Side-chain chemistry at a nanobody interface with pyridoxamine 5'-phosphate oxidase

A surface built largely from loops poses a mixed chemical problem: its charged groups and exposed backbone need polar partners to replace water, while its rings and aliphatic side chains call for close nonpolar contact. The site examined here, on pyridoxamine 5'-phosphate oxidase from Nonomuraea fuscirosea, was of this kind, with aspartates and serines set among glycine, proline, leucine and tyrosine.

The target sequence was: MDPRTEILHLPAGYRNQEQTVTLAWPEVLARLAAAPSYWLATVRADGRPHVVPVGGVWLDDALHFGGSLETVHERNLRRSGLAAVHLDDAASAVIAEGRAVRVHPAAEQARRLADATRAKYGLDSGPDTYAQGCWSLTPSRAIAWTALATDATRFIWDGR

The starting binder, a 122-residue nanobody, was: EVQLQASGGGLVQAGGSLRLSCAASGSTFKAHYWAWYRQSPGKERELVAKSYYGRTYYADSVKGRFTISNDAAKNTVDLQMNSLKPEDTAVYYCNAIRYYFEKGILKRENVWGQGTQVTVSS

Folding the sequences together gives this model.
Amino acid sequence: MDPRTEILHLPAGYRNQEQTVTLAWPEVLARLAAAPSYWLATVRADGRPHVVPVGGVWLDDALHFGGSLETVHERNLRRSGLAAVHLDDAASAVIAEGRAVRVHPAAEQARRLADATRAKYGLDSGPDTYAQGCWSLTPSRAIAWTALATDATRFIWDGR
Amino acid sequence: EVQLQASGGGLVQAGGSLRLSCAASGSTFKAHYWAWYRQSPGKERELVAKSYYGRTYYADSVKGRFTISNDAAKNTVDLQMNSLKPEDTAVYYCNAIRYYFEKGILKRENVWGQGTQVTVSS
Repeated sequence: MDPRTEILHLPAGYRNQEQTVTLAWPEVLARLAAAPSYWLATVRADGRPHVVPVGGVWLDDALHFGGSLETVHERNLRRSGLAAVHLDDAASAVIAEGRAVRVHPAAEQARRLADATRAKYGLDSGPDTYAQGCWSLTPSRAIAWTALATDATRFIWDGR
Repeated sequence: EVQLQASGGGLVQAGGSLRLSCAASGSTFKAHYWAWYRQSPGKERELVAKSYYGRTYYADSVKGRFTISNDAAKNTVDLQMNSLKPEDTAVYYCNAIRYYFEKGILKRENVWGQGTQVTVSS
């Protein structure tokens, strides 16, 4: 189900005119799905932020991505699932926050993830990258814009 | 190794049109970024158009005259060049970037094609 959509209100000096346009979640999700990589933020044991790039695929409105115990982001997520992802472009941005959970996909979901990975990254990307388990980040909030002063939008999933 | 093959260049009168095409060799390559660059003798190579996350960019000198398009299924990119001018004369190069996983690590590969000559006569 699509989230509630709101104008992202900015401090008074940040825009020159009243905003009347918002973005739609399906358009923002398409941008998220098309991006080849994401900046993933997680929380360290002492509360400090940690940010690294990850690859991944969107399926069922969640970002699926990998890691191992040798990576800081996986150790952080095993302790606390709080996470955010954002795309590269700050002038035309997407930032999604949510809770990441470890998933071990059943055969049908594993096949769908493999198909999505192959479609996005090509045949030489291992389709079993996620079959033995991965992280699934479901957004609870997101913000996006194509021009900050013009169409900055907040998305909220109540009950997530 | 992945290689890009550009084609479609040639000699055309001012005001005419050409369509450049670029294809990746190799069965596994999926590009997430396509671009066309050009280089005239004695000048630096310049970006002409790019396709990035489903969005396009055009250099001011070609905006409204050139159109970049890509076909993800065929793993190709085209550059439709209309209303050509003598100053468009250059070698045109295609460029692609892909991301892929190798042993669970996200990798980035930047690939360039051989050039194709476009000559616009007055």

All structures and binding effects described here, however plausible, were computed rather than measured. Residues were numbered sequentially along each chain, without an antibody scheme, and all replacements were made in the binder.

In the starting model, all three of the binder's complementarity-determining loops (CDRs) reached the target. CDR1 lay against target P36, Y121, L123 and D124, CDR2 met target A34 to P36 and S92, and CDR3 engaged target P36, G55, Y121, D124 and S125. Each candidate was derived from the running best and compared with it.

1. K30Y, checked in silico, looked like a large downgrade. In CDR1, binder K30 had rested against target Y121, whereas the tyrosine variant could not be placed on the target with confidence. A rigid ring may have fitted poorly where a slender, flexible chain had lain, although there was no reliable structure to confirm this. The starting design was retained.

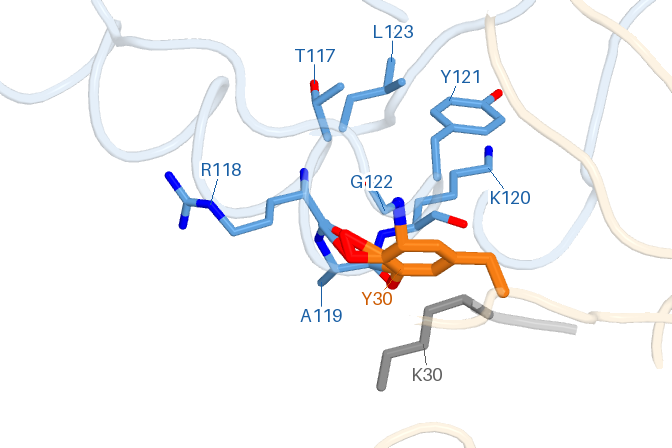
K30Y near target K120, Y121 and L123, with the old side chain in gray, the new one in orange and target residues in blue. In every panel, a dashed line is a polar contact in that particular model; a bond that most other predictions lack is treated as absent in the text.

2. Versus the running best, S27N/Y52K was predicted to bind better. Binder position 27 in CDR1 only grazed target L123 before and after, and position 52 in CDR2 went from marginal contact with target D88 to having no stable partner. Elsewhere, binder K30 gained contact with target K120, while binder T28 lost contact with target D124. A lysine might suit the acidic neighbourhood of target D88, but the contacts did not clearly explain the gain, and neither replacement was tested alone. Both were carried forward.

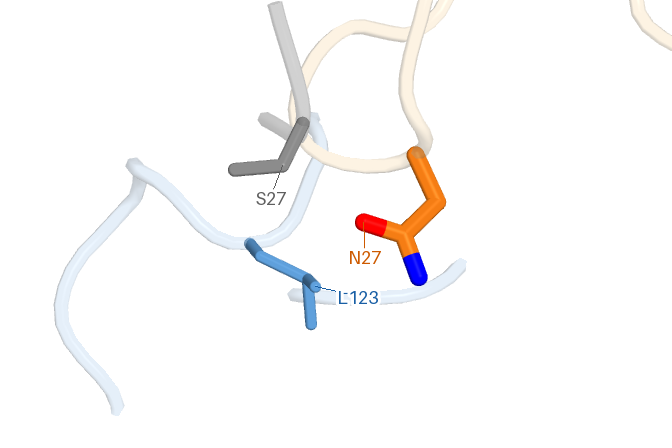
S27N beside target L123.

3. The T28I variant was computed to bind about as tightly as the running best. This CDR1 position exchanged side-on contact with target L123 for contact with target D124, while its backbone remained hydrogen-bonded to that of L123. Such a bond requires no particular side chain, which may explain why swapping one β-branched residue for another was tolerated. Threonine was kept.

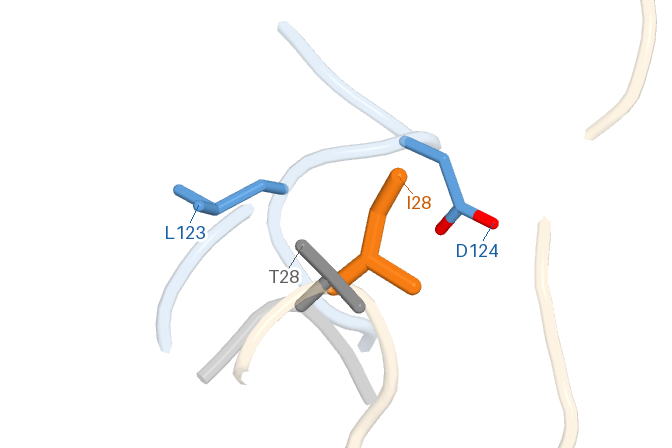
T28I with target L123 and D124.

4. Following R55G/F101Y, the target was expected to be bound less well than by the running best. Glycine removed the salt bridge between binder R55 in CDR2 and target D89. In CDR3, tyrosine preserved the contacts of phenylalanine with target G55, T117, Y121 and S125, and added hydrogen bonding to the backbone of target G55 and G56. Binder K52 now paired with target D88, but the backbone bond from binder T28 to target L123 was lost, as was contact between binder K30 and target K120. The losses apparently outweighed the gains, and neither replacement was adopted.

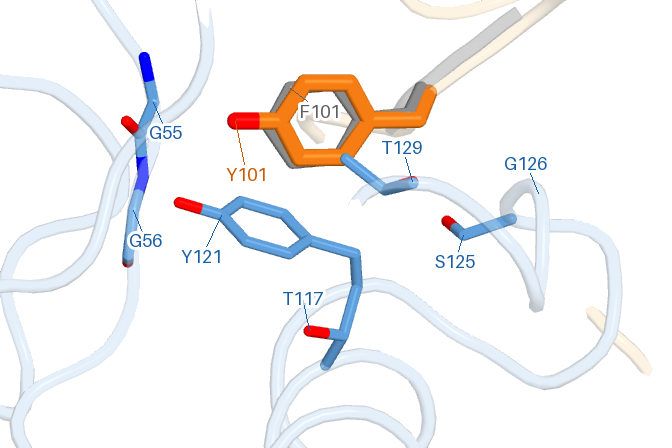
F101Y among target G55, G56, T117, Y121 and S125.

5. If tested, Y53R/R98Q would be expected to come out far behind the running best. Binder Y53 in CDR2 had lain against target D88 and D89, and binder R98 in CDR3 had formed a salt bridge with target D124. With both replaced, no dependable binding arrangement emerged. Disturbing both acidic regions of the site at once was a plausible cause, but the cost could not be divided between the replacements. The candidate was discarded.

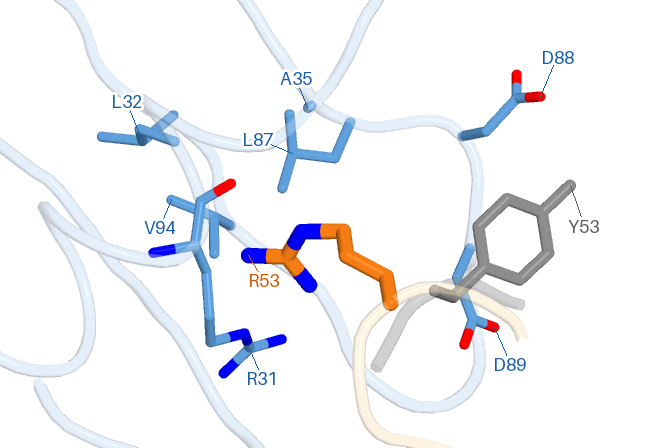
Y53R, laid onto the earlier design's pose, near target L87, D88 and D89.

6. In silico, R55Y/F101Y appeared to be a downgrade. Binder Y55 leaned on target R31 and S92 in place of the salt bridge to D89, while binder Y101 simply reproduced the contacts of phenylalanine. Binder K52 paired with target D88 and binder Y57 hydrogen-bonded to target D89, yet the links from binder T28 to the target L123 backbone and from binder K30 to target K120 again disappeared. A neutral hydrogen bond may have been a poor substitute for the ion pair, though the accompanying replacement clouded that reading. The running best stood.

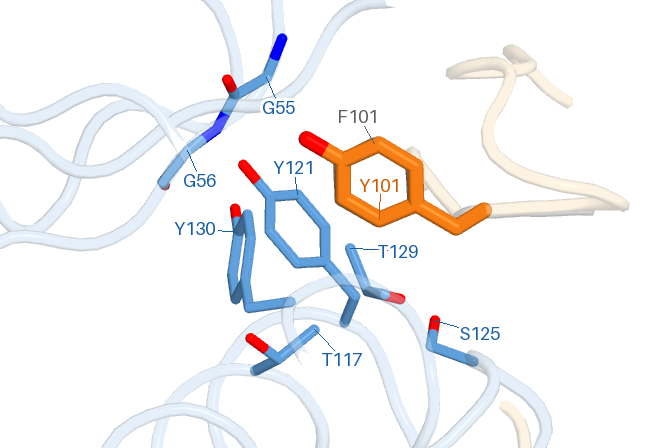
F101Y shown against target G55, T117, Y121 and S125.

7. Relative to the running best, Y33K was predicted to bind worse. Binder Y33 in CDR1 had sat against target P36, and lysine found no lasting contact there. Aromatic rings associate well with proline, so the loss probably reflected the exchange of a flat, largely nonpolar face for a charged chain that prefers water. Tyrosine was retained.

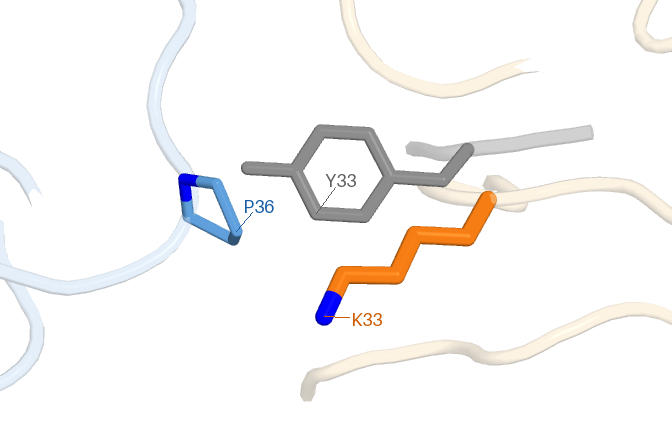
Y33K next to target P36.

8. The R55S variant was modelled as binding less tightly than the running best. Serine only brushed target S92 and could not replace the salt bridge to target D89. Because this replacement came alone, it indicated that arginine itself mattered. Binder K52 again paired with target D88, apparently without making up the deficit, and arginine stayed.

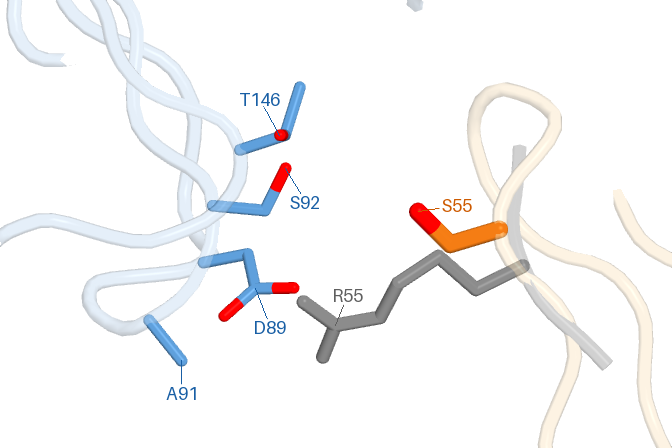
R55S with target D89, A91 and S92.

9. After R55F, predicted binding was weaker than that of the running best. The ring settled against target R31 and S92, binder K52 paired with target D88, and binder Y53 reached target L87. However, the bridge to target D89 was gone, along with contact between binder K30 and target K120. Since small and large neutral residues had both fallen short, charge rather than bulk was the likelier requirement at binder position 55. The replacement was dropped.

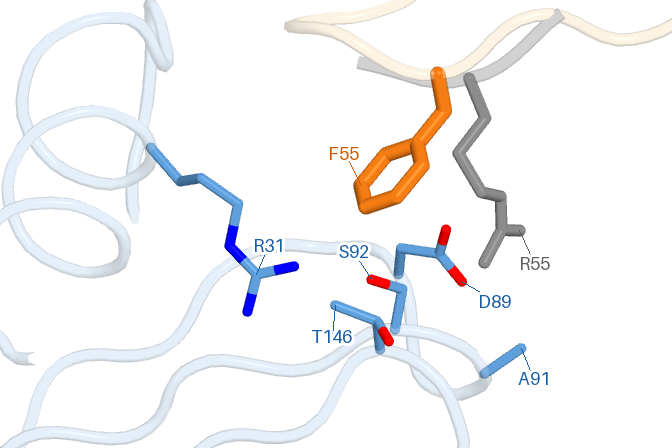
R55F with target R31, D89 and S92.

10. Y100F would be expected to finish level with the running best in a test. With or without its hydroxyl, this CDR3 ring only skimmed target Y121, D124 and S125. The hydroxyl therefore seemed to contribute little, although the need for the ring itself was not examined. Tyrosine remained in place.

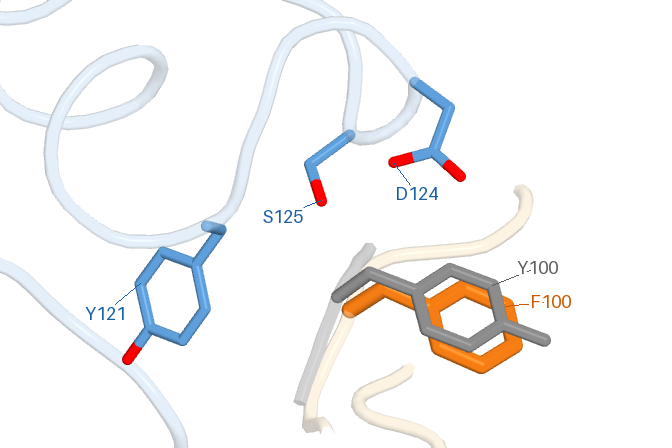
Y100F near target Y121, D124 and S125.

11. Evaluated computationally, Y33L/Y53R looked like a severe downgrade. It removed the binder rings that had met target P36 and target D88 and D89, and the resulting complex could not be modelled reliably. Y53R had now appeared in two such candidates, suggesting that positive charge near aspartates was not automatically useful. Each time, however, a second contact residue had also changed, so arginine could not be blamed alone. Neither replacement was kept.

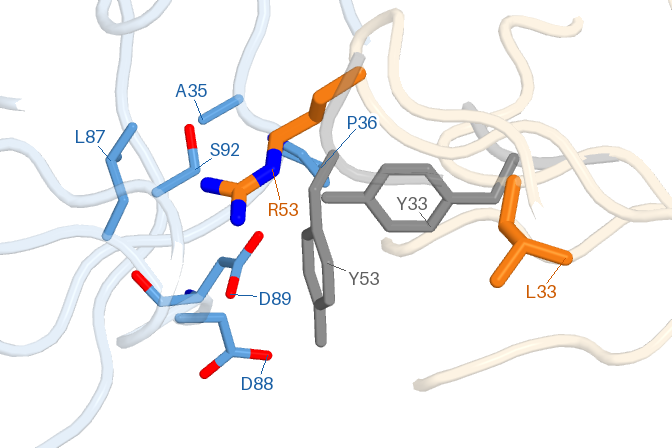
Y33L/Y53R, laid onto the earlier design's pose, with target P36, D88 and D89.

12. Compared with the running best, F101L was predicted to bind better. Leucine at this CDR3 position maintained contact with target Y121 and the backbone hydrogen bond to target S125, while giving up contact with target G55 and T117. The contacts alone did not explain the improvement. One possibility was that a smaller, more adaptable hydrophobic chain sat more comfortably beside target Y121. F101L was carried forward with S27N/Y52K.

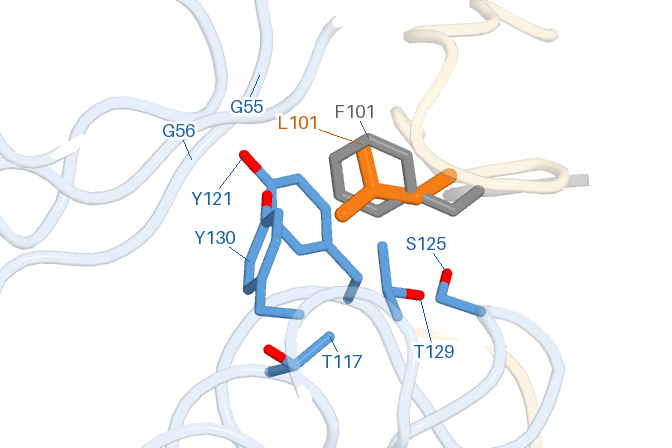
F101L among target G55, T117, Y121 and S125.

13. The R98H/Y99I variant was computed to bind far less tightly than the running best. Histidine, shorter than arginine and mostly neutral, lost the salt bridge to target D124 and scarcely reached target Y121. Isoleucine retained target P36 but not S37 or Y121, which binder Y99 had also covered. The backbone bond between binder T28 and target L123 vanished as well. Weakening adjacent CDR3 contacts probably loosened the hold on this part of the site, and the candidate was set aside.

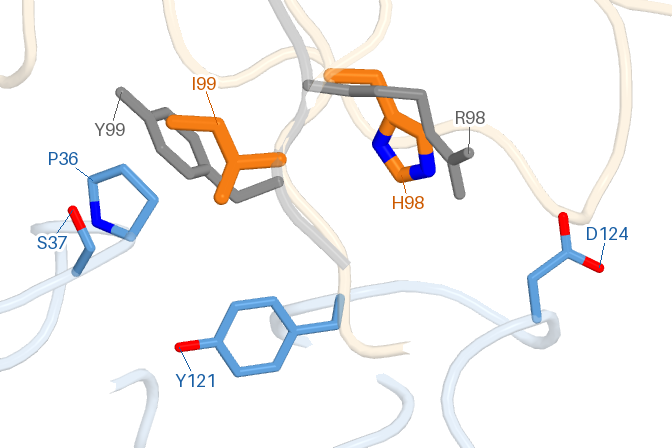
R98H/Y99I with target P36, S37, Y121 and D124.

14. Following R98Q/L101F, the target was expected to be bound much more weakly than by the running best. Glutamine lost the bridge to target D124, and the restored phenylalanine met target G55, Y121 and L123 without the backbone bond to S125. The binder shifted, gaining some CDR2 contacts but losing, among others, the bond from its T28 to target L123. Reversing a favorable replacement presumably accounted for part of the decline. Every candidate lacking binder R98 had also fared far worse, which implicated its salt bridge without isolating it. Both replacements were rejected.

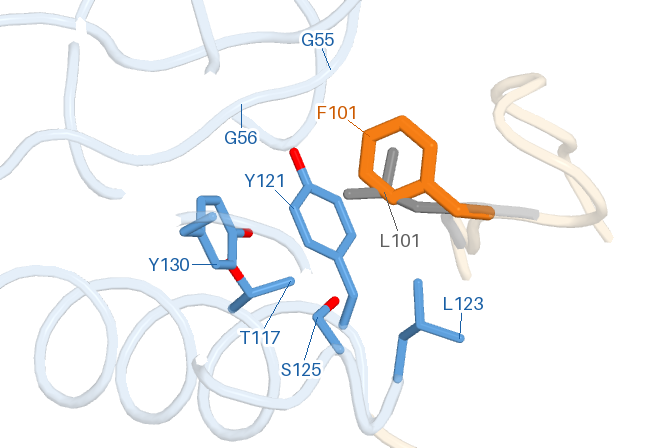
L101F with target G55, Y121, L123 and S125.

15. Put to a test, K30Y/Y53H would be predicted to trail the running best. Binder K30 had lain along target K120 and Y121, whereas tyrosine made only glancing contact with K120. Binder H53 stayed against target D88 and D89 but lacked the hydrogen bond that Y53 made to D88 in the running best. Either loss could have contributed, and the earlier result for K30Y alone supported a role for the first. The running best was unchanged.

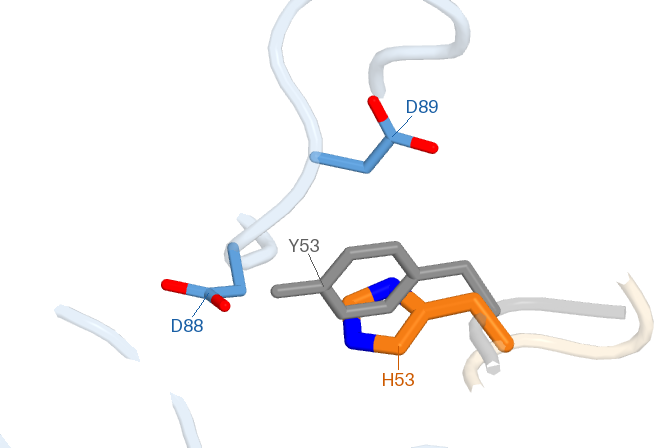
Y53H beside target D88 and D89.

16. Checked in silico, N27M/Y53K registered as a downgrade. Methionine remained at the fringe of target L123, as asparagine had. Binder K53 formed a salt bridge with target D88 but surrendered the broader contact of tyrosine with D88 and D89, and binder H32 took over from K30 against target Y121. The new ion pair may have been worth less than the ring and its hydroxyl, although an effect of N27M could not be excluded. Neither was adopted.

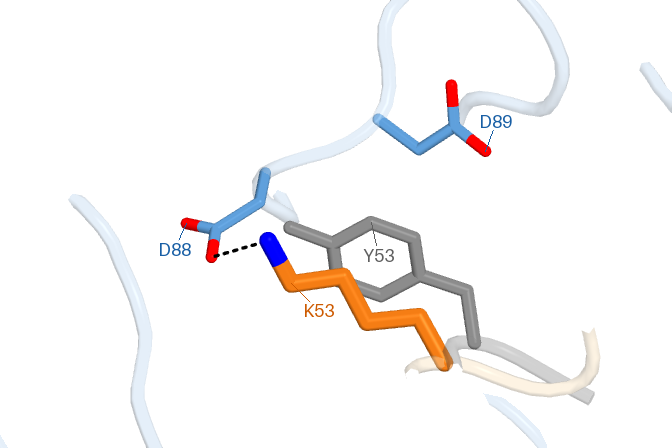
Y53K beside target D88 and D89.

The best design overall was candidate 12, which carried S27N/Y52K/F101L. It was predicted to bind far better than the starting nanobody, and its interface was modelled with moderate confidence.

Its sequence was: EVQLQASGGGLVQAGGSLRLSCAASGNTFKAHYWAWYRQSPGKERELVAKSKYGRTYYADSVKGRFTISNDAAKNTVDLQMNSLKPEDTAVYYCNAIRYYLEKGILKRENVWGQGTQVTVSS

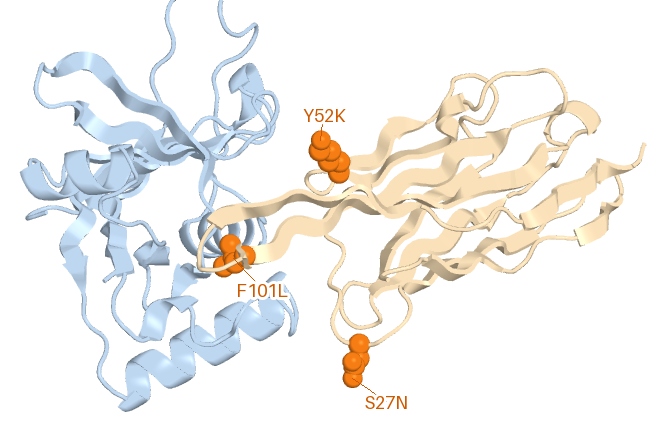
The final complex, with the target in pale blue, the binder in pale orange and the side chains that differ from the start as orange spheres.

Taken together, the predictions favored a binder that met both acidic regions of the target with arginine, R55 pairing with target D89 and R98 with target D124. The former was supported by single replacements, the latter only by paired ones. They also favored tyrosine at binder position 33 against target P36 and, less certainly, at position 53 against target D88 and D89 and position 99 across target P36, S37 and Y121. Beside target Y121, lysine at binder position 30 and leucine at 101 were preferred to aromatic rings. Binder N27 and K52 were favored as a pair, for reasons that remained unclear.

Backbone hydrogen bonds from binder positions 28 and 101 to target L123 and S125 completed the modelled interface, together with binder H32 and L106, which were never varied. Binder positions 28 and 100 tolerated replacements of similar shape. The changes to avoid, according to the predictions, were neutralizing either arginine, placing tyrosine at position 30, and trading the contacting tyrosines for positive charges, even next to an aspartate.